Biochemist: The target is the molybdopterin synthase sulfur carrier subunit from an unclassified Novosphingobium.

Target sequence: MPRAILLPPFSVEFFAGRELVEAPGATIFALVRALDGMAPGFAEAAEARAAIAVNGQVVGDWTTRLEPSDEVLFVPKVAGG

Starting antibody Fv, numbered sequentially along its heavy (HC) and light (LC) chains: VH: EVKLLESGGGLVQPGGSLKLSCAASGFTLSSSYMNWVRQAPGKGLEWIGEIISEYGNTNYTPSLKDKFIISRDNAKNTLYLQMIKVRSEDTALYYCVRDDIYDDALDSWGQGTLVTVSA VL: QAVVTQESALTTSPGETVTLTCRSSTGAPLGRHSANWVQEKPDHLFTGLIGGTDYRIPGVPARFSGSLIGDKAALTITGAQTEDEAIYFCALFFIIYSVFGGGTKLTVL

Structural biologist: All structures and outcomes here are computed predictions, with no experiment behind them.

Biochemist: The first step puts isoleucine in place of LC His33 and tryptophan in place of LC Phe93. What happens?

Structural biologist: There is no predicted change to speak of, so the starting design stays. Isoleucine, like histidine, only grazes the target's Phe29 and Thr63. Tryptophan lies against target Phe29 and Arg33 as phenylalanine does, so the larger ring finds no new partner.

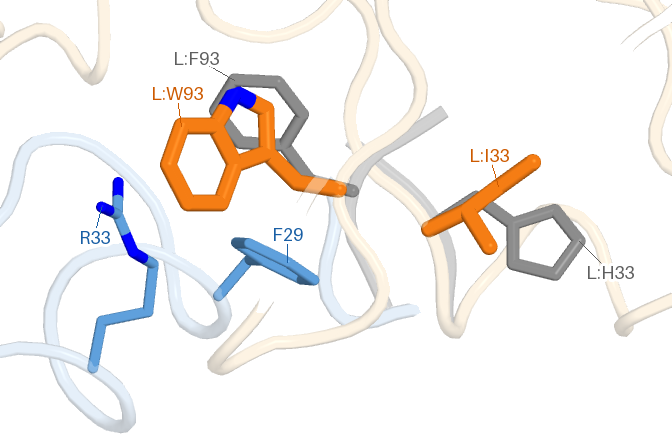
LC Trp93 and Ile33 near target Phe29 and Arg33, with old side chains gray, new ones orange and target residues blue. In every panel, a dashed line is a polar contact in that particular model; only those that persist from model to model count as bonds in the text.

Biochemist: What about proline in place of LC Ser34 and asparagine in place of LC Thr53?

Structural biologist: The prediction is essentially level, and neither is kept. Proline retains the contact with target Phe29 and adds Thr63, which asparagine merely brushes. However, LC Asp54 loses its salt bridge to target Arg65, perhaps offsetting any benefit.

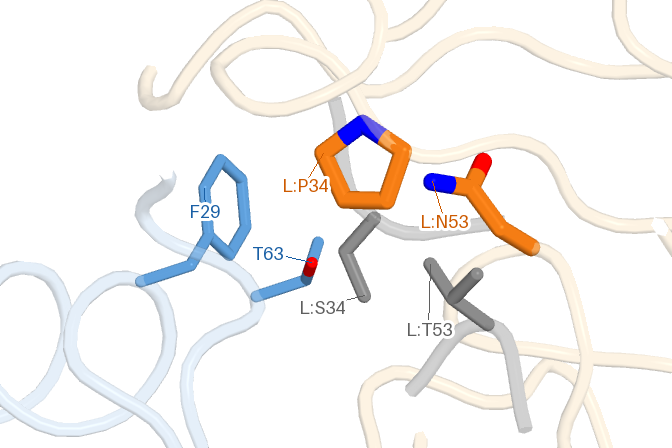
LC Pro34 and Asn53 with target Phe29 and Thr63.

Biochemist: And threonine in place of LC Gly31, with lysine in place of LC Arg32?

Structural biologist: That is a predicted gain, and both edits enter the best design so far. In CDR-L1, threonine keeps the backbone hydrogen bond to target Trp62 and packs against Asp61, which glycine does not. Lysine, like arginine, rests on Trp62 near the target's like-charged Lys77. The added packing may explain the gain, though neither edit appears alone.

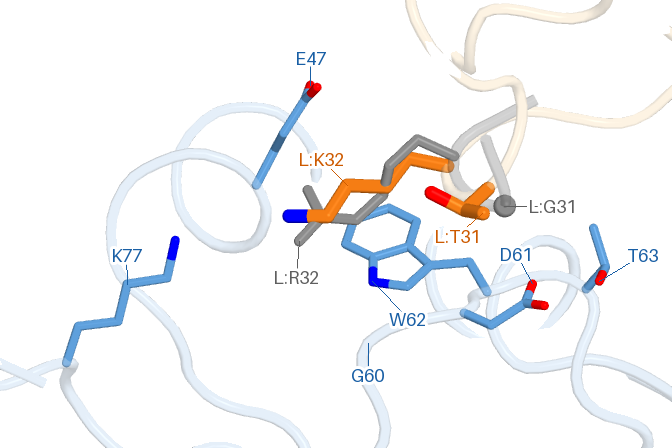
LC Thr31 and Lys32 with target Asp61, Trp62 and Lys77.

Biochemist: How does serine in place of HC Asp104 fare, alongside tyrosine in place of LC Ser34?

Structural biologist: They bring a large predicted loss and are dropped. Asp104, in CDR-H3, forms a salt bridge with target Arg33 and packs against Phe29 and Ala30. Serine offers Arg33 only a hydrogen bond and leaves Ala30. Tyrosine newly reaches target Thr27 and Thr63, but the missing charge or the added bulk may cost more.

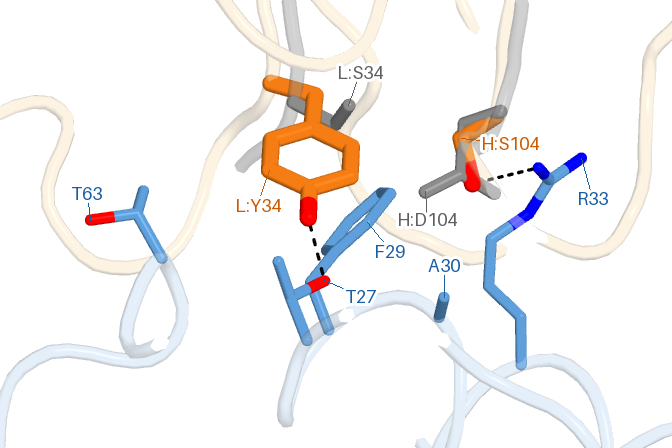
HC Ser104 and LC Tyr34 with target Thr27, Phe29 and Arg33.

Biochemist: Suppose we have tryptophan in place of HC Ile101 and isoleucine in place of HC Asp104.

Structural biologist: A loss is predicted, so neither stays. Tryptophan simply takes over the contact with target Pro24. Isoleucine packs against target Phe29, Ala30 and Arg33 but cannot form the salt bridge. Both replacements of Asp104 accompany losses, suggesting that its charge matters.

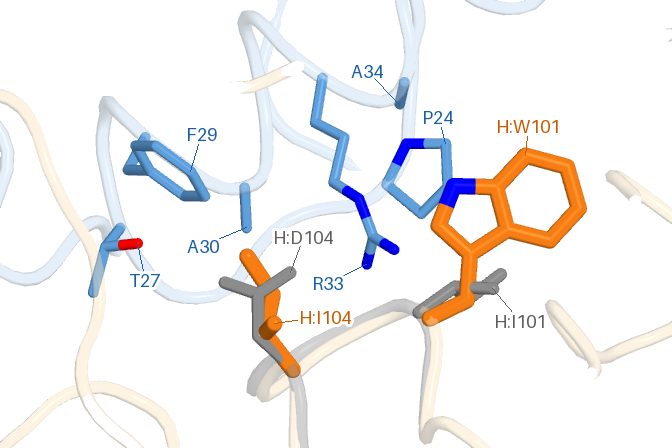
HC Trp101 and Ile104 with target Pro24, Phe29 and Arg33.

Biochemist: What comes of glutamate in place of HC Asp103 and phenylalanine in place of LC Ile95?

Structural biologist: No appreciable change is predicted, and the best design so far stands. Glutamate preserves the salt bridge to target Arg65. Phenylalanine covers the same largely hydrophobic patch around target Phe29, Val32 and Ala43, trading Asp36 for Trp62. Each edit conserves the original chemistry.

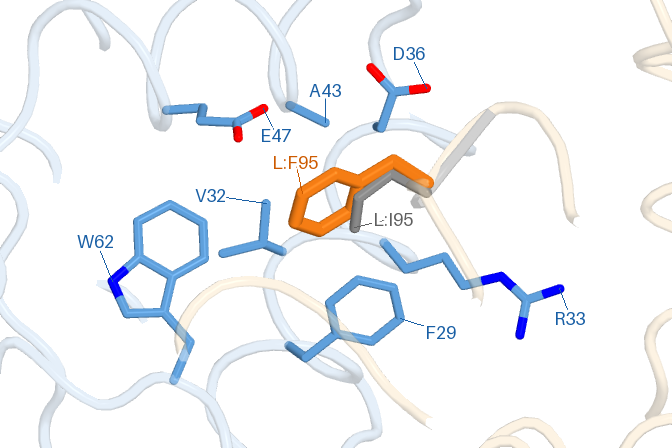
LC Phe95 among target Phe29, Val32, Ala43 and Trp62.

Biochemist: Now take glutamate in place of HC Tyr33 and arginine in place of LC Ile95.

Structural biologist: The predicted loss is large, and both are discarded. Tyrosine normally lies against target Arg33, and isoleucine against the hydrophobic patch. The edited complex has no reliable predicted arrangement, so I cannot describe new contacts. Putting charges at two packing positions is a plausible cause.

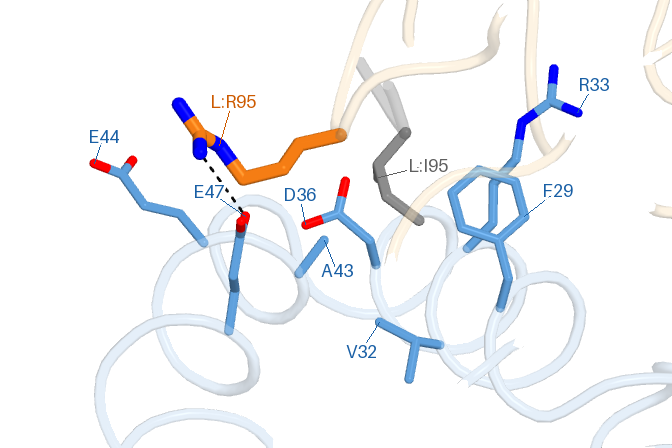
LC Arg95 with target Phe29, Val32 and Arg33.

Biochemist: What of aspartate in place of LC Lys32 and methionine in place of LC Ser34?

Structural biologist: This pair is set aside with a large predicted loss. Aspartate escapes target Lys77 but gives up the packing on Trp62 and sits near the like-charged Glu47. Methionine adds target Thr27 and Thr63 to the Phe29 contact. Repulsion, lost packing or crowding could each contribute.

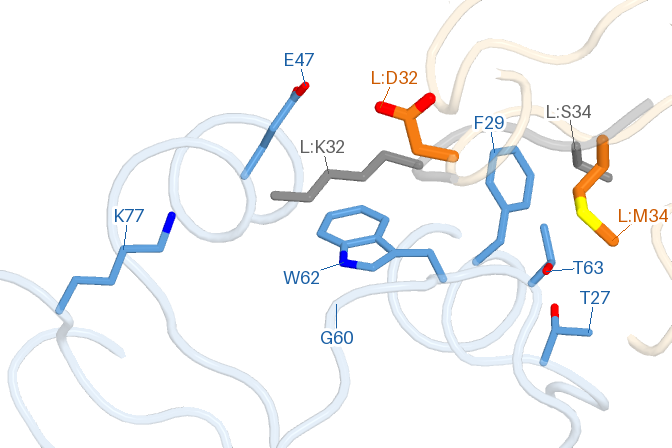
LC Asp32 and Met34 with target Phe29, Glu47 and Trp62.

Biochemist: How about arginine in place of LC Leu30 and glutamate in place of LC Ile96?

Structural biologist: It comes out as a predicted loss, and neither is retained. Leucine only skims target Thr63, and arginine finds no consistent partner. Glutamate exchanges a faint contact with target Asp36 for a likely unfavorable approach to Glu44. Neighboring LC Ile95 also slips off target Val32 and Arg33.

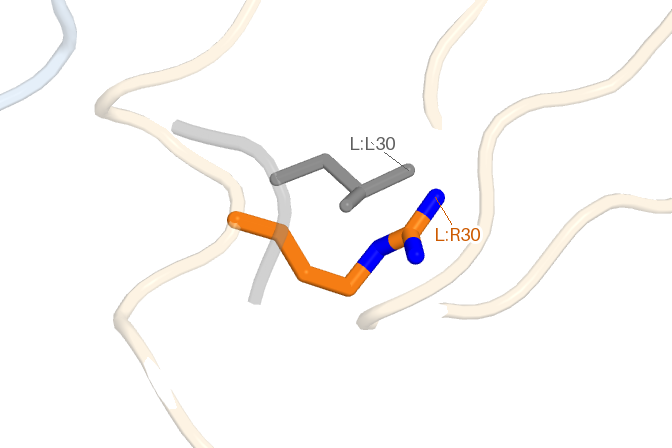
LC Arg30, with no target residue close enough to draw.

Biochemist: And phenylalanine in place of LC Leu30, with isoleucine in place of LC Thr31?

Structural biologist: A predicted loss rules them out. Phenylalanine makes no lasting contact, while isoleucine keeps threonine's packing on target Asp61 and backbone bond to Trp62. The contacts do not really explain this result.

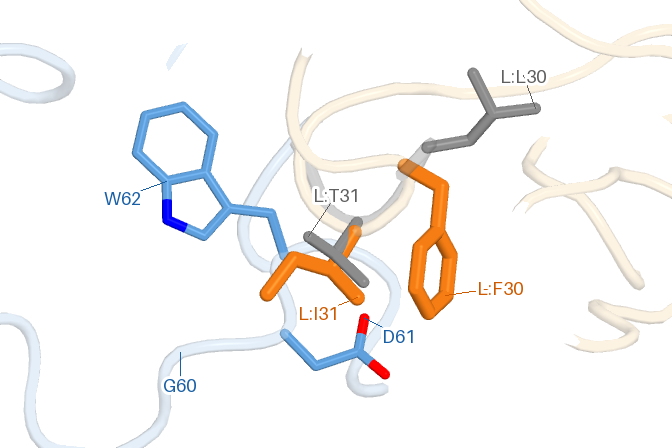
LC Phe30 and Ile31 with target Asp61 and Trp62.

Biochemist: What follows from arginine in place of HC Tyr55 and leucine in place of LC Gly51?

Structural biologist: A large predicted loss follows, so both are left behind. In CDR-H2, tyrosine packs against target Gly37 and Met38. Arginine adds hydrogen bonds to their backbone and reaches Pro40, but HC Asn57 loses its bond to Gly37. Framework Gly51 just grazes target Arg65; leucine has no stable contact and might disturb the antibody itself.

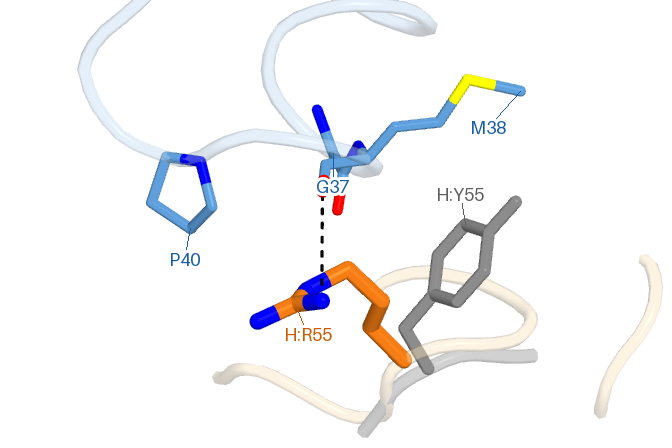
HC Arg55 with target Gly37, Met38 and Pro40.

Biochemist: Consider arginine in place of HC Asn57 and aspartate in place of LC Ser34.

Structural biologist: They yield a predicted loss and are not adopted. Arginine keeps the backbone bond to target Gly37 and adds packing there and on Pro40. Aspartate stays on target Phe29 and hydrogen-bonds to Thr27, while LC Ile95 leaves Val32. The cause is unclear, though burying a charge beside Phe29 could be costly.

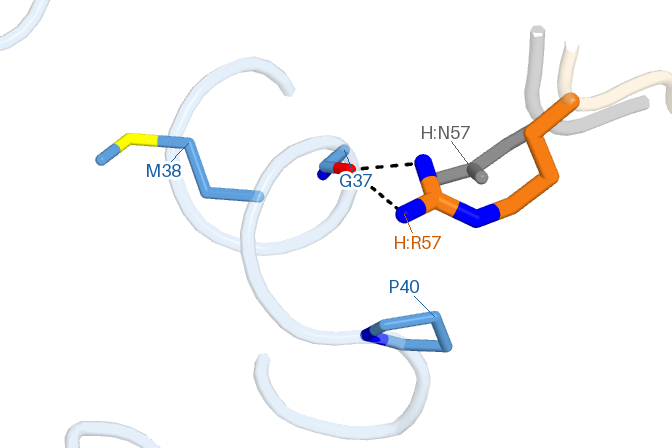
HC Arg57 with target Gly37, Met38 and Pro40.

Biochemist: What about tryptophan in place of HC Tyr33 and alanine in place of LC Gly51?

Structural biologist: The prediction is a loss, leaving the best design so far unchanged. Tryptophan extends the packing from target Arg33 to Ala34 and Gly37, while alanine has no dependable contact. Contacts alone do not account for it, but both replacements of Gly51 accompany losses, hinting that this position lacks room.

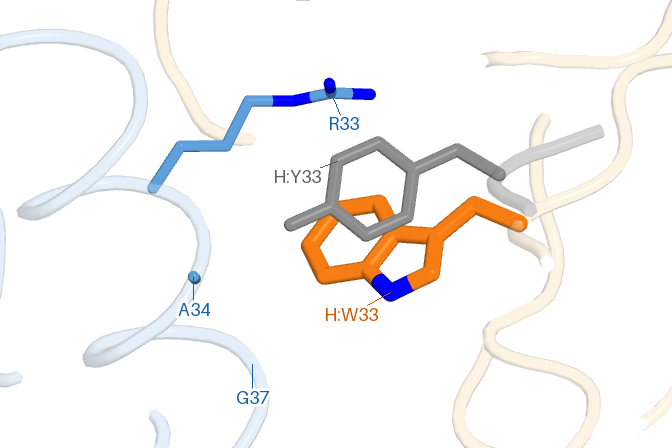
HC Trp33 with target Arg33, Ala34 and Gly37.

Biochemist: And glutamate in place of HC Tyr33, this time with glutamate in place of LC Ile96?

Structural biologist: That means a large predicted loss, and neither carries forward. HC Glu33 swaps ring packing for a salt bridge with target Arg33, which already has acidic partners. LC Glu96 again approaches target Glu44, and LC Phe93 and Ile95 both lose contact with Arg33. The new bridge apparently cannot compensate.

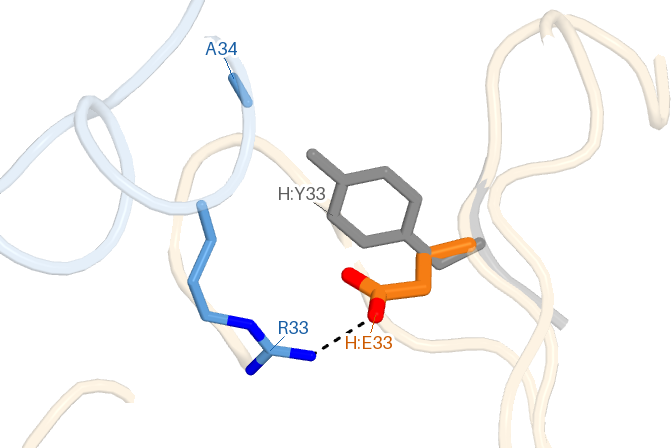
HC Glu33 with target Arg33 and Ala34.

Biochemist: What happens with lysine in place of LC His33 and asparagine in place of LC Phe93?

Structural biologist: They give a predicted gain, and both join the best design so far. Where histidine hardly meets the target, lysine forms a salt bridge with its Glu47. Asparagine stays against target Phe29 but releases Arg33. The bridge is the likelier explanation, although the edits are not separated.

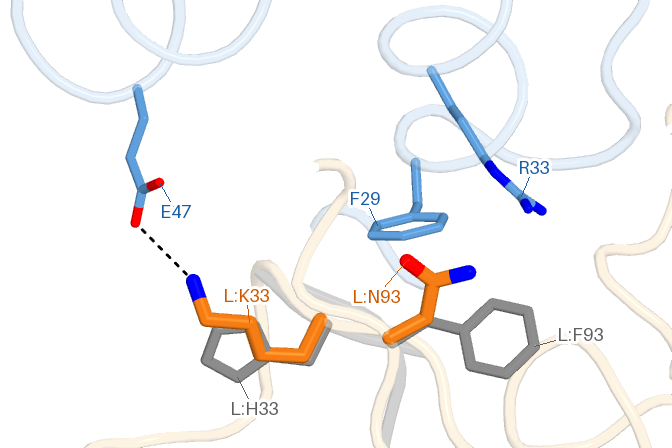
LC Lys33 and Asn93 with target Phe29, Arg33 and Glu47.

Biochemist: And valine in place of HC Ile101, with phenylalanine in place of LC Ile95?

Structural biologist: The predicted outcome is about even, so neither is taken. Valine still touches target Pro24, and phenylalanine again covers the hydrophobic patch, exchanging target Asp36 for Trp62. Both positions seem tolerant of these nonpolar swaps.

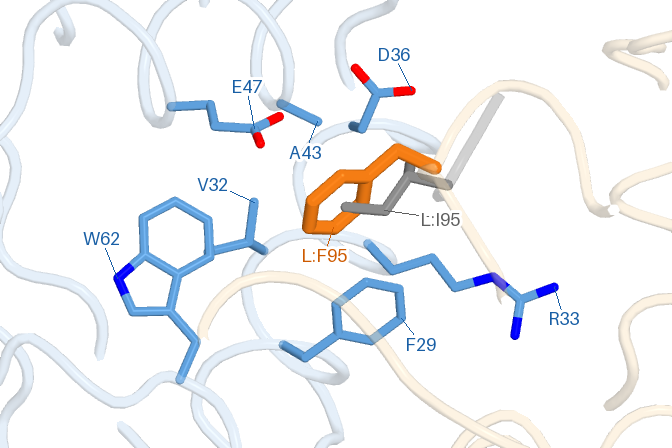
LC Phe95 with target Phe29, Val32, Ala43 and Trp62.

Biochemist: Which design is best overall?

Structural biologist: The one carrying LC Thr31, Lys32, Lys33 and Asn93, a large predicted gain over the start with a confidently modelled interface.

Its sequence: VH: EVKLLESGGGLVQPGGSLKLSCAASGFTLSSSYMNWVRQAPGKGLEWIGEIISEYGNTNYTPSLKDKFIISRDNAKNTLYLQMIKVRSEDTALYYCVRDDIYDDALDSWGQGTLVTVSA VL: QAVVTQESALTTSPGETVTLTCRSSTGAPLTKKSANWVQEKPDHLFTGLIGGTDYRIPGVPARFSGSLIGDKAALTITGAQTEDEAIYFCALNFIIYSVFGGGTKLTVL

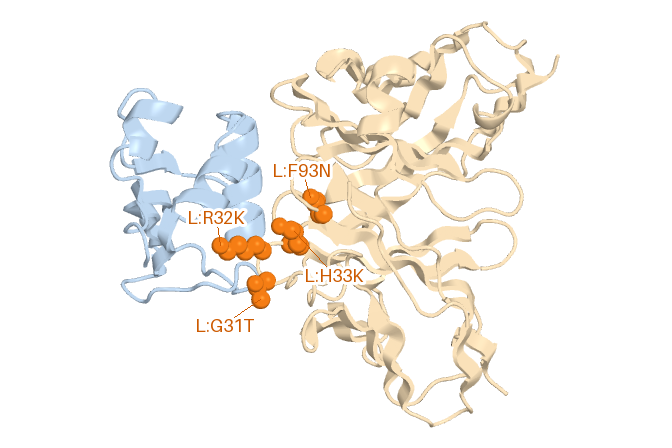
The final complex, target pale blue and binder pale orange, with side chains that differ from the start as orange spheres.

Biochemist: So what does this target want from a binder?

Structural biologist: The predictions favor acidic partners for its arginines: HC Glu50, Asp99 and Asp104 around target Arg33, with HC Tyr33 packed alongside, and HC Asp103 and LC Asp54 at target Arg65. They favor hydrophobic side chains at LC 95, against target Phe29, Val32 and Ala43, and at HC 101, against Pro24. HC Tyr55 and Asn57 hold the target's Gly37 region, and HC Tyr102 bonds to the backbone of its Ala26. In CDR-L1, the preferred combination is threonine at 31 beside target Asp61, with lysines at 32 and 33 facing Trp62 and Glu47.

Since every edit comes paired, the cautions are inferences. Avoid acids near target Glu44 and Glu47, charges at HC 33 or LC 95, bulk or charge at LC 34, and replacing HC Asp104, LC Leu30 or LC Gly51. Extra contacts alone do not ensure a predicted gain.